Mutations in a minibinder against a Cellulomonas fibronectin type III-like domain-containing protein

The starting design is a 73-residue minibinder with four helices, set against a fibronectin type III-like domain-containing protein from Cellulomonas. Its structures and binding changes throughout come from a computer model, and none is measured.

Target: MTTTHSPAAPGSEPGWTTWRYDDAYQVLAAEADAVRLEVDVTNTGPRRGTATVEVYLEAEPVDGLDRPERWLAGHTTVTAESGTRTAATVRLPRRTFEVWDASRRRWTTPPVRYRARIGRSVRELPLTVEVVPLGVPTARLGGAGTGRARR

Starting design: MEKTIVERLKEDGAKNSEEIKEFAIEYLEEFIRVTKNKKEKKKLEKLLKEVKSFKPDMTDEEIDERILKVLNQ

Predicted structure:
Amino acid sequence: MTTTHSPAAPGSEPGWTTWRYDDAYQVLAAEADAVRLEVDVTNTGPRRGTATVEVYLEAEPVDGLDRPERWLAGHTTVTAESGTRTAATVRLPRRTFEVWDASRRRWTTPPVRYRARIGRSVRELPLTVEVVPLGVPTARLGGAGTGRARR
Amino acid sequence: MEKTIVERLKEDGAKNSEEIKEFAIEYLEEFIRVTKNKKEKKKLEKLLKEVKSFKPDMTDEEIDERILKVLNQ
Repeated sequence: MTTTHSPAAPGSEPGWTTWRYDDAYQVLAAEADAVRLEVDVTNTGPRRGTATVEVYLEAEPVDGLDRPERWLAGHTTVTAESGTRTAATVRLPRRTFEVWDASRRRWTTPPVRYRARIGRSVRELPLTVEVVPLGVPTARLGGAGTGRARR
Repeated sequence: MEKTIVERLKEDGAKNSEEIKEFAIEYLEEFIRVTKNKKEKKKLEKLLKEVKSFKPDMTDEEIDERILKVLNQ
């Protein structure tokens, strides 16, 4: 097979190989300005290649908050030999969790649950992991926010 | 190199060393609840124990240093 234009084919990354997204978890690191995820991927195809790892966030809705149901929060690439597993580190900058809190006149992270959807593209996100955003996720924000998502 | 952990907690609303400790504990407890990774959970539990031992007279630099020491183990 020589065609390269099939958008849904397994291993849509360059290099004619296929990938499995095996696991993900949040790690605590000294870095204070981003959530860090480790994502394990395996090159299941016949040759060395590069995988794209995209992370989309989803959050519980907040009354009065105009926020997308899902948004791209971070991405990276990782290279692995055929048949090998490797880890990708993806940073989710603090700002991707923040909305404008008009009552406090500052950017804040709404105190709700967040989850990361992880995969090769918005159309294929096989991993789900709950994430804990940086900052205070609780009642210290005051009343319910009416802010807009920070973009 | 970047903002320190204490500087970040202050930006999050912590007004003094007691609130820095309180915010860190709340964050770590939530992180422990959420994580499914055993190695990460053990590191978090170790850090939580360390933070709970902080004294009111510790400086910002001492707090940052002790947190970083656990994170780098």

Binder helix 2 lies across two stretches of the target, with F31 on target Q26, V27 and L28, and Y27 and V34 along target E130 to L134. From helix 1, binder R8 and D12 form salt bridges with target D33 and R94, respectively. Binder N37, E40, L44, L68 and L71 line the target segment from Y25 to A30. Each design mutates the running best, initially the starting design, and is compared with it. Mutations always refer to the binder.

1. N37L, in the loop after helix 2, is predicted to bind much more weakly. Leucine rests on target Y25 just as asparagine does, so the contacts leave the drop unexplained. The small polar amide may be needed to shape the loop.

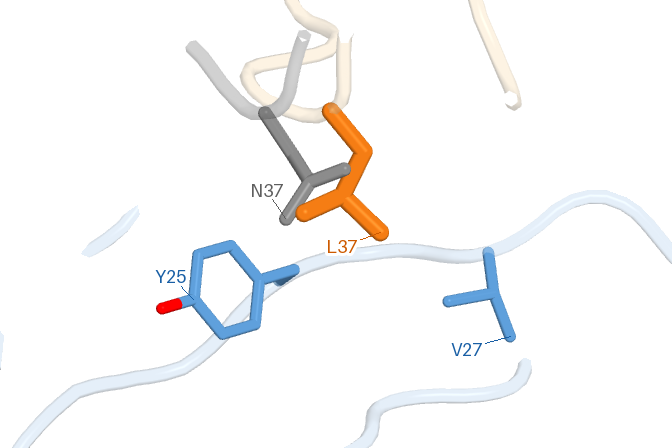
N37L beside target Y25 and V27, with the old side chain gray, the new one orange and target residues blue. The close-ups each come from a single predicted structure, whose polar contacts are dashed; the text counts only contacts that most of the models share.

2. With L28E in helix 2, predicted affinity decreases sharply. Both side chains only graze the target's own L28. A charge in place of leucine may disturb the packing between the binder's helices.

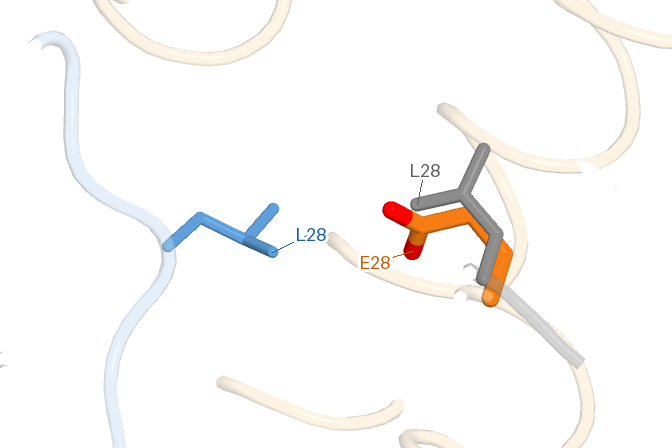
Binder mutation L28E near target L28.

3. L71H in helix 4 leaves computed binding about level. Histidine keeps leucine's contacts with target L28 and A30, adds hydrogen bonds to their backbones and reaches target A29, while binder L68 loses touch with target A30. The new bonds may only repay the cost of shielding a polar ring from water. The mutation is not kept.

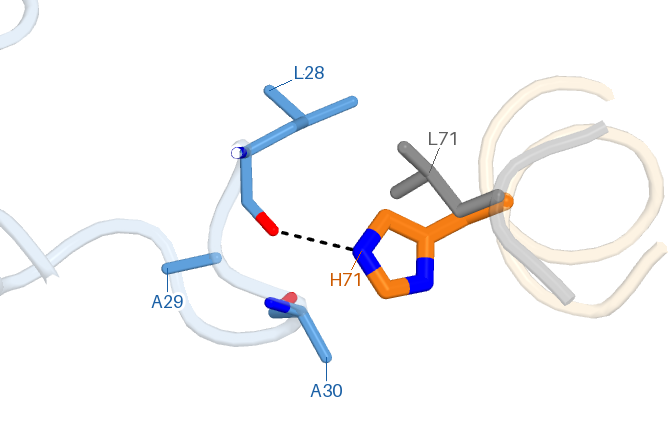
L71H with target L28, A29 and A30.

4. F23L in helix 2 is predicted to bind about as tightly as the running best. Phenylalanine lies against target R140, whereas leucine meets target L141. The aromatic ring appears dispensable, and the starting design remains the running best.

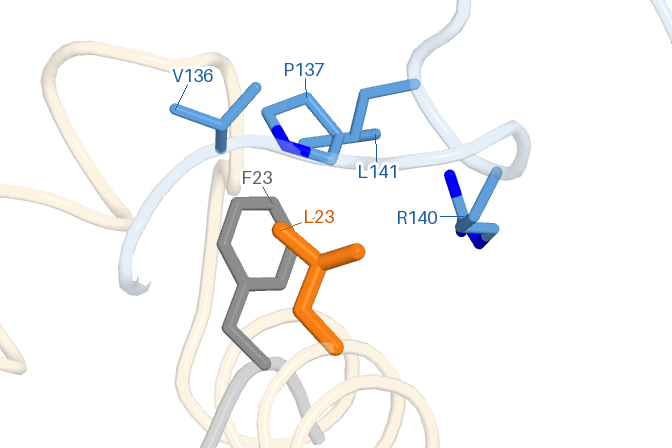
F23L near target V136, P137, R140 and L141.

5. Computed binding goes down with Y27I and V34K, both in helix 2. Tyrosine covers target V132 and L134, but the shorter isoleucine only brushes target G135. Lysine retains valine's contacts with target E130 and V132. The lost ring is a plausible cause, though neither mutation is tested alone.

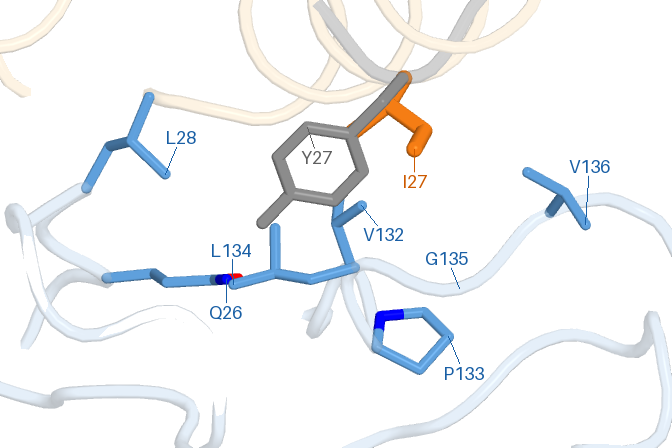
Y27I among target residues including V132, L134 and G135.

6. N37D is computed to be strongly unfavorable. Aspartate still touches target Y25 and nearly matches asparagine in shape, but it carries a charge and cannot donate a side-chain hydrogen bond. Taken with N37L, this suggests that the neutral amide itself matters.

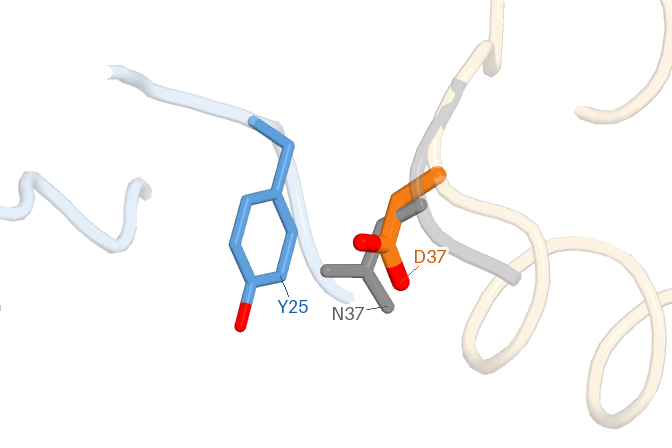
N37D against target Y25.

7. I5M in helix 1 is predicted to bind more tightly. Isoleucine hardly reaches target A30, while methionine settles on target L134. Its longer, flexible chain probably extends the hydrophobic contact there. Binder D12 loses its hydrogen bond to the backbone of target G135, evidently a tolerable loss. I5M is carried forward in the new running best.

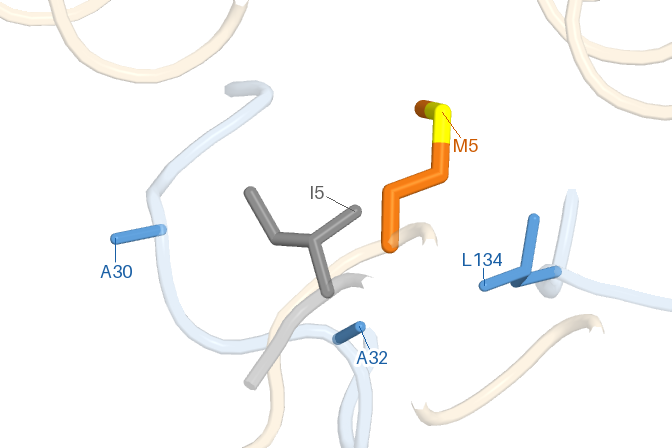
I5M with target A30, A32 and L134.

8. Predicted affinity is essentially unchanged by E2D, in the N-terminal loop. Either acid touches target E31, and aspartate puts its negative charge close to that of the target residue. Shortening the side chain offers no evident benefit, so E2 stays.

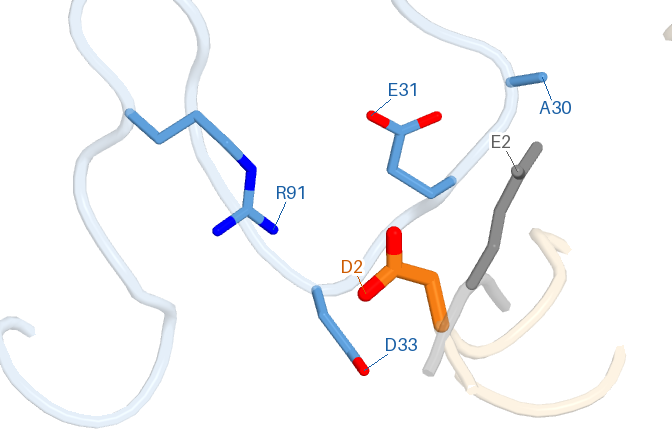
E2D near target A30, E31, D33 and R91.

9. Together, N37F in the loop and L44Y in helix 3 send computed binding far down. Phenylalanine still meets target Y25, and tyrosine keeps the contact with target L28 while adding a hydrogen bond to its backbone. Elsewhere, binder M5 leaves target L134 and binder R8 loses its salt bridge to target D33. The earlier N37 results make that position a suspect, but L44Y may contribute.

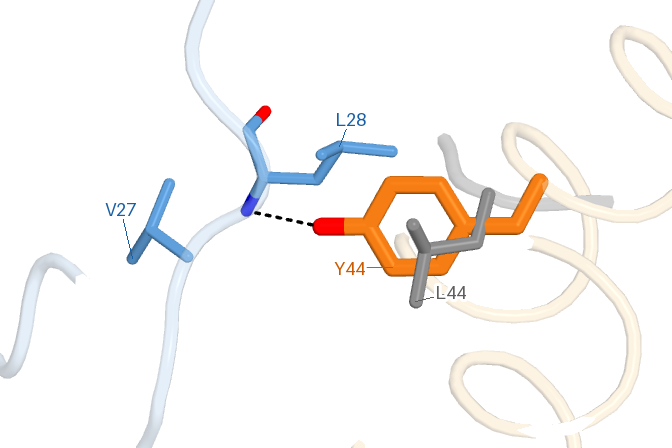
L44Y beside target V27 and L28.

10. F23Y with E26T, both in helix 2, makes little difference to predicted affinity. In the running best, F23 touches target V136 and R140, while E26 touches target P137 and pairs with target R140. Neither replacement holds a lasting contact, which suggests that this patch contributes little. The pair is not kept.

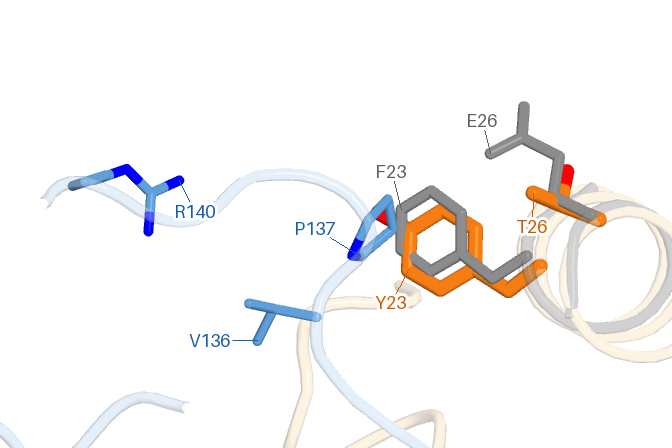
F23Y and E26T with target V136, P137 and R140.

11. F31M in helix 2 is computed to be roughly neutral. Methionine keeps phenylalanine's contacts with target Q26 and L28 and trades target V27 for V132. A nonpolar chain seems able to fill this space as well as a ring does. The running best is unchanged.

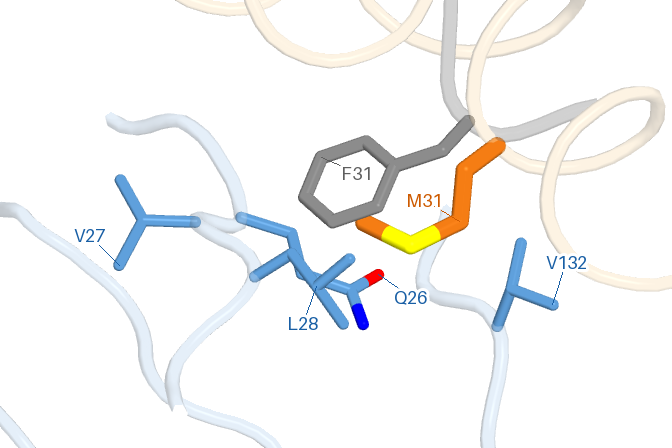
F31M among target Q26, V27, L28 and V132.

12. Predicted affinity decreases steeply with L47D in helix 3. Leucine makes only a glancing contact with target L28, and the model cannot place the mutant on the target with confidence. Aspartate favors neither helices nor nonpolar surroundings, so it may unsettle the binder's fold.

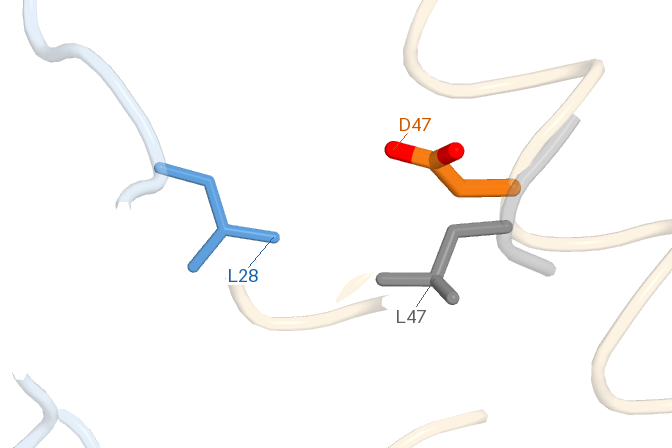
L47D near target L28, with the variant laid onto the earlier design's pose.

13. Computed binding holds steady with E22V in helix 2. Glutamate forms a salt bridge with target R140, and valine finds no regular partner. As in design 10, pairing with this arginine appears to be worth little. The mutation is not kept.

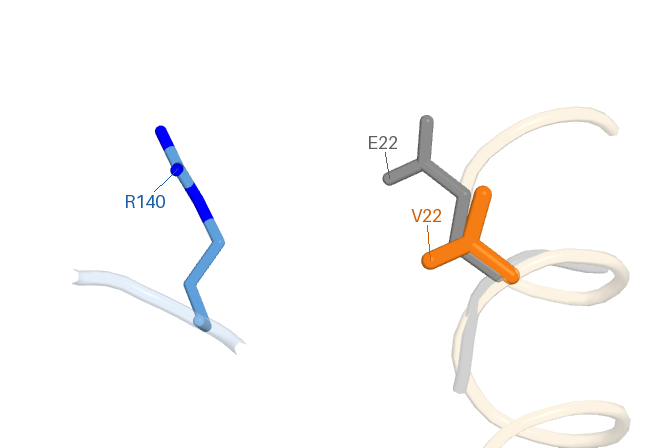
E22V beside target R140.

14. The combination of E11M in helix 1 and E22K in helix 2 is predicted to bind more weakly. Methionine lies on target R94, where glutamate only skims target R106, and lysine gives up the salt bridge to target R140. Binder R8 loses target D33 and R94, and binder M5 loses target L134. Since E22V sheds the same bridge harmlessly, the disturbance of helix 1 or the new positive charge is a likelier cause.

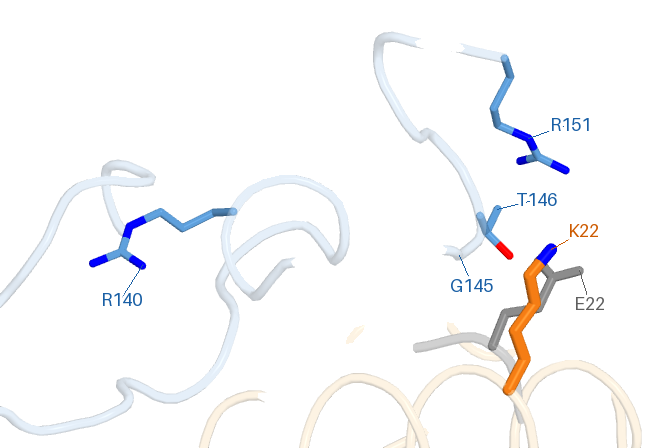
E22K near target R140, G145, T146 and R151.

15. R8D in helix 1, paired with N37F in the loop, is computed to be highly unfavorable. In the running best, R8 pairs with target D33 and touches target A32, R94 and L134, while N37 sits on target Y25. The mutant has no reliable placement. An acid at position 8 could repel target D33, but losing N37 might be enough by itself.

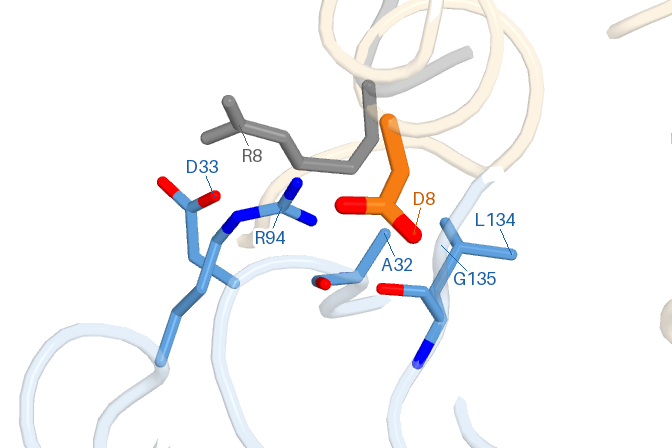
R8D with target A32, D33, R94, L134 and G135, the variant laid onto the earlier design's pose.

16. Predicted affinity increases with F31L in helix 2 and E40Q in helix 3, and the binder shifts on the target. Leucine keeps target Q26 and L28 and swaps target V27 for V132. Glutamine keeps glutamate's contact with target V27, adds target Y25, and hydrogen-bonds to the backbone of target Q26 instead of L28. Binder E11 also replaces D12 as the partner of target R94. A neutral amide may suit this uncharged stretch better than an acid, though the two effects cannot be separated. Both mutations join I5M in the running best.

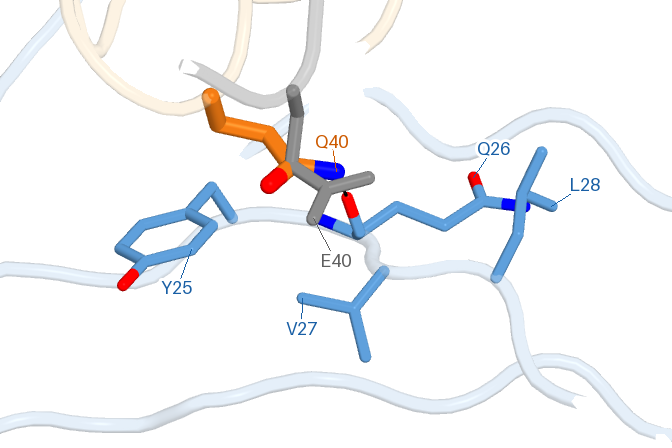
E40Q along target Y25, Q26, V27 and L28.

17. R8N in helix 1 with Y27F in helix 2 is predicted to bind more weakly, in a shifted position. Asparagine hydrogen-bonds to target R94 and the backbone of target A32, but lacks arginine's salt bridge to target D33 and its hold on target L134. Phenylalanine keeps target L28 and V132, yet loses target L134 and tyrosine's hydrogen bonds to target Q26 and the V132 backbone. Either set of losses could account for the decline.

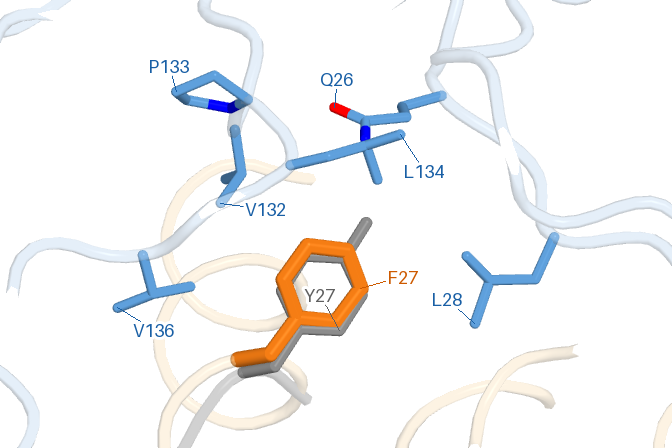
Y27F among target residues including Q26, L28, V132 and L134.

18. Computed binding goes down a long way with Y27R, and the binder again moves. Arginine touches target L134 and hydrogen-bonds to the backbone of target P133, but gives up tyrosine's contacts with target Q26, L28 and V132. Binder M5 and R8 both come off target L134. This largely hydrophobic patch seems to prefer tyrosine's ring and hydroxyl to a flexible, charged chain.

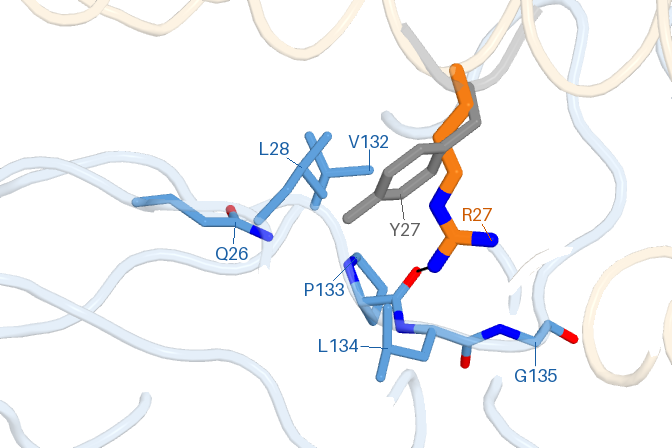
Y27R with target Q26, L28 and V132 through G135.

19. D12Q in helix 1 and K36F in the loop after helix 2 leave predicted affinity much the same, despite a shift in position. Aspartate is at the fringe of target L134 and G135, while glutamine rests on G135 and hydrogen-bonds to its backbone. Neither side chain at binder position 36 engages the target consistently. The added bond brings no net gain, and the pair is not kept.

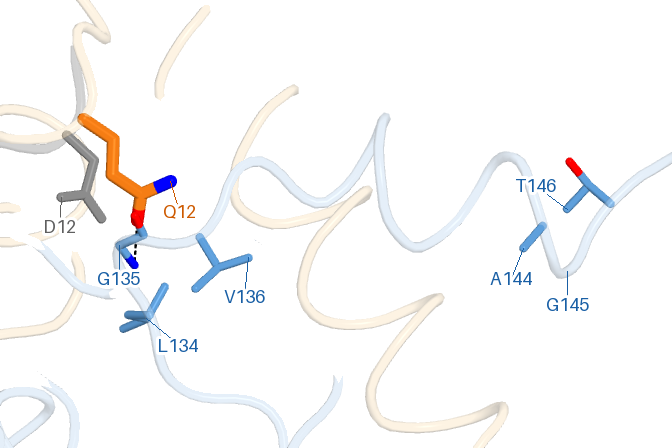
D12Q near target residues including L134, G135 and V136.

The best overall is design 16, which carries I5M, F31L and E40Q. It is predicted to bind much more tightly than the starting design, and its interface is modelled with confidence.

Final design: MEKTMVERLKEDGAKNSEEIKEFAIEYLEELIRVTKNKKQKKKLEKLLKEVKSFKPDMTDEEIDERILKVLNQ

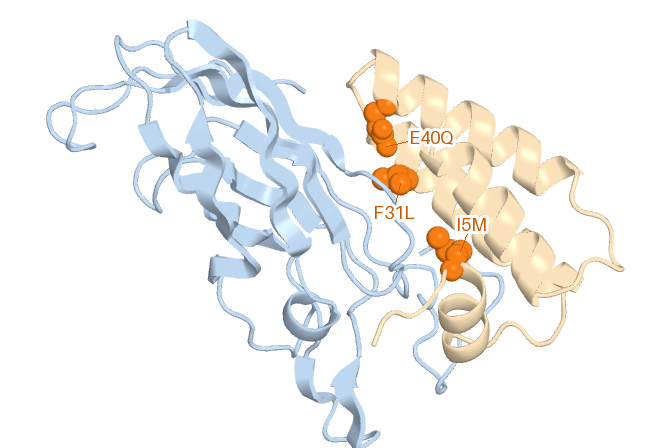
The whole final complex, with the target pale blue, the binder pale orange and the side chains that differ from the start as orange spheres.

The predictions favor a binder that covers target L28, V132 and L134 with hydrophobic side chains and makes hydrogen bonds around them. On the binder, this means methionine at position 5 to reach target L134, tyrosine at 27 to span all three, and a nonpolar residue such as leucine at 31, supported by V34, L44 and L71. Along target D23 to V27, the favored design uses neutral amides: N37, which in the final complex hydrogen-bonds to target D23, and Q40. Binder R8 pairs with target D33 and touches target L134. The evidence for R8, L31 and Q40 comes from paired mutations and is less direct.

The predictions argue against replacing binder N37 or Y27, and against acids at binder L28 and L47, even though those leucines scarcely meet the target. They show little reward for contacts with target R140, or for extra backbone hydrogen bonds from binder positions 12 and 71.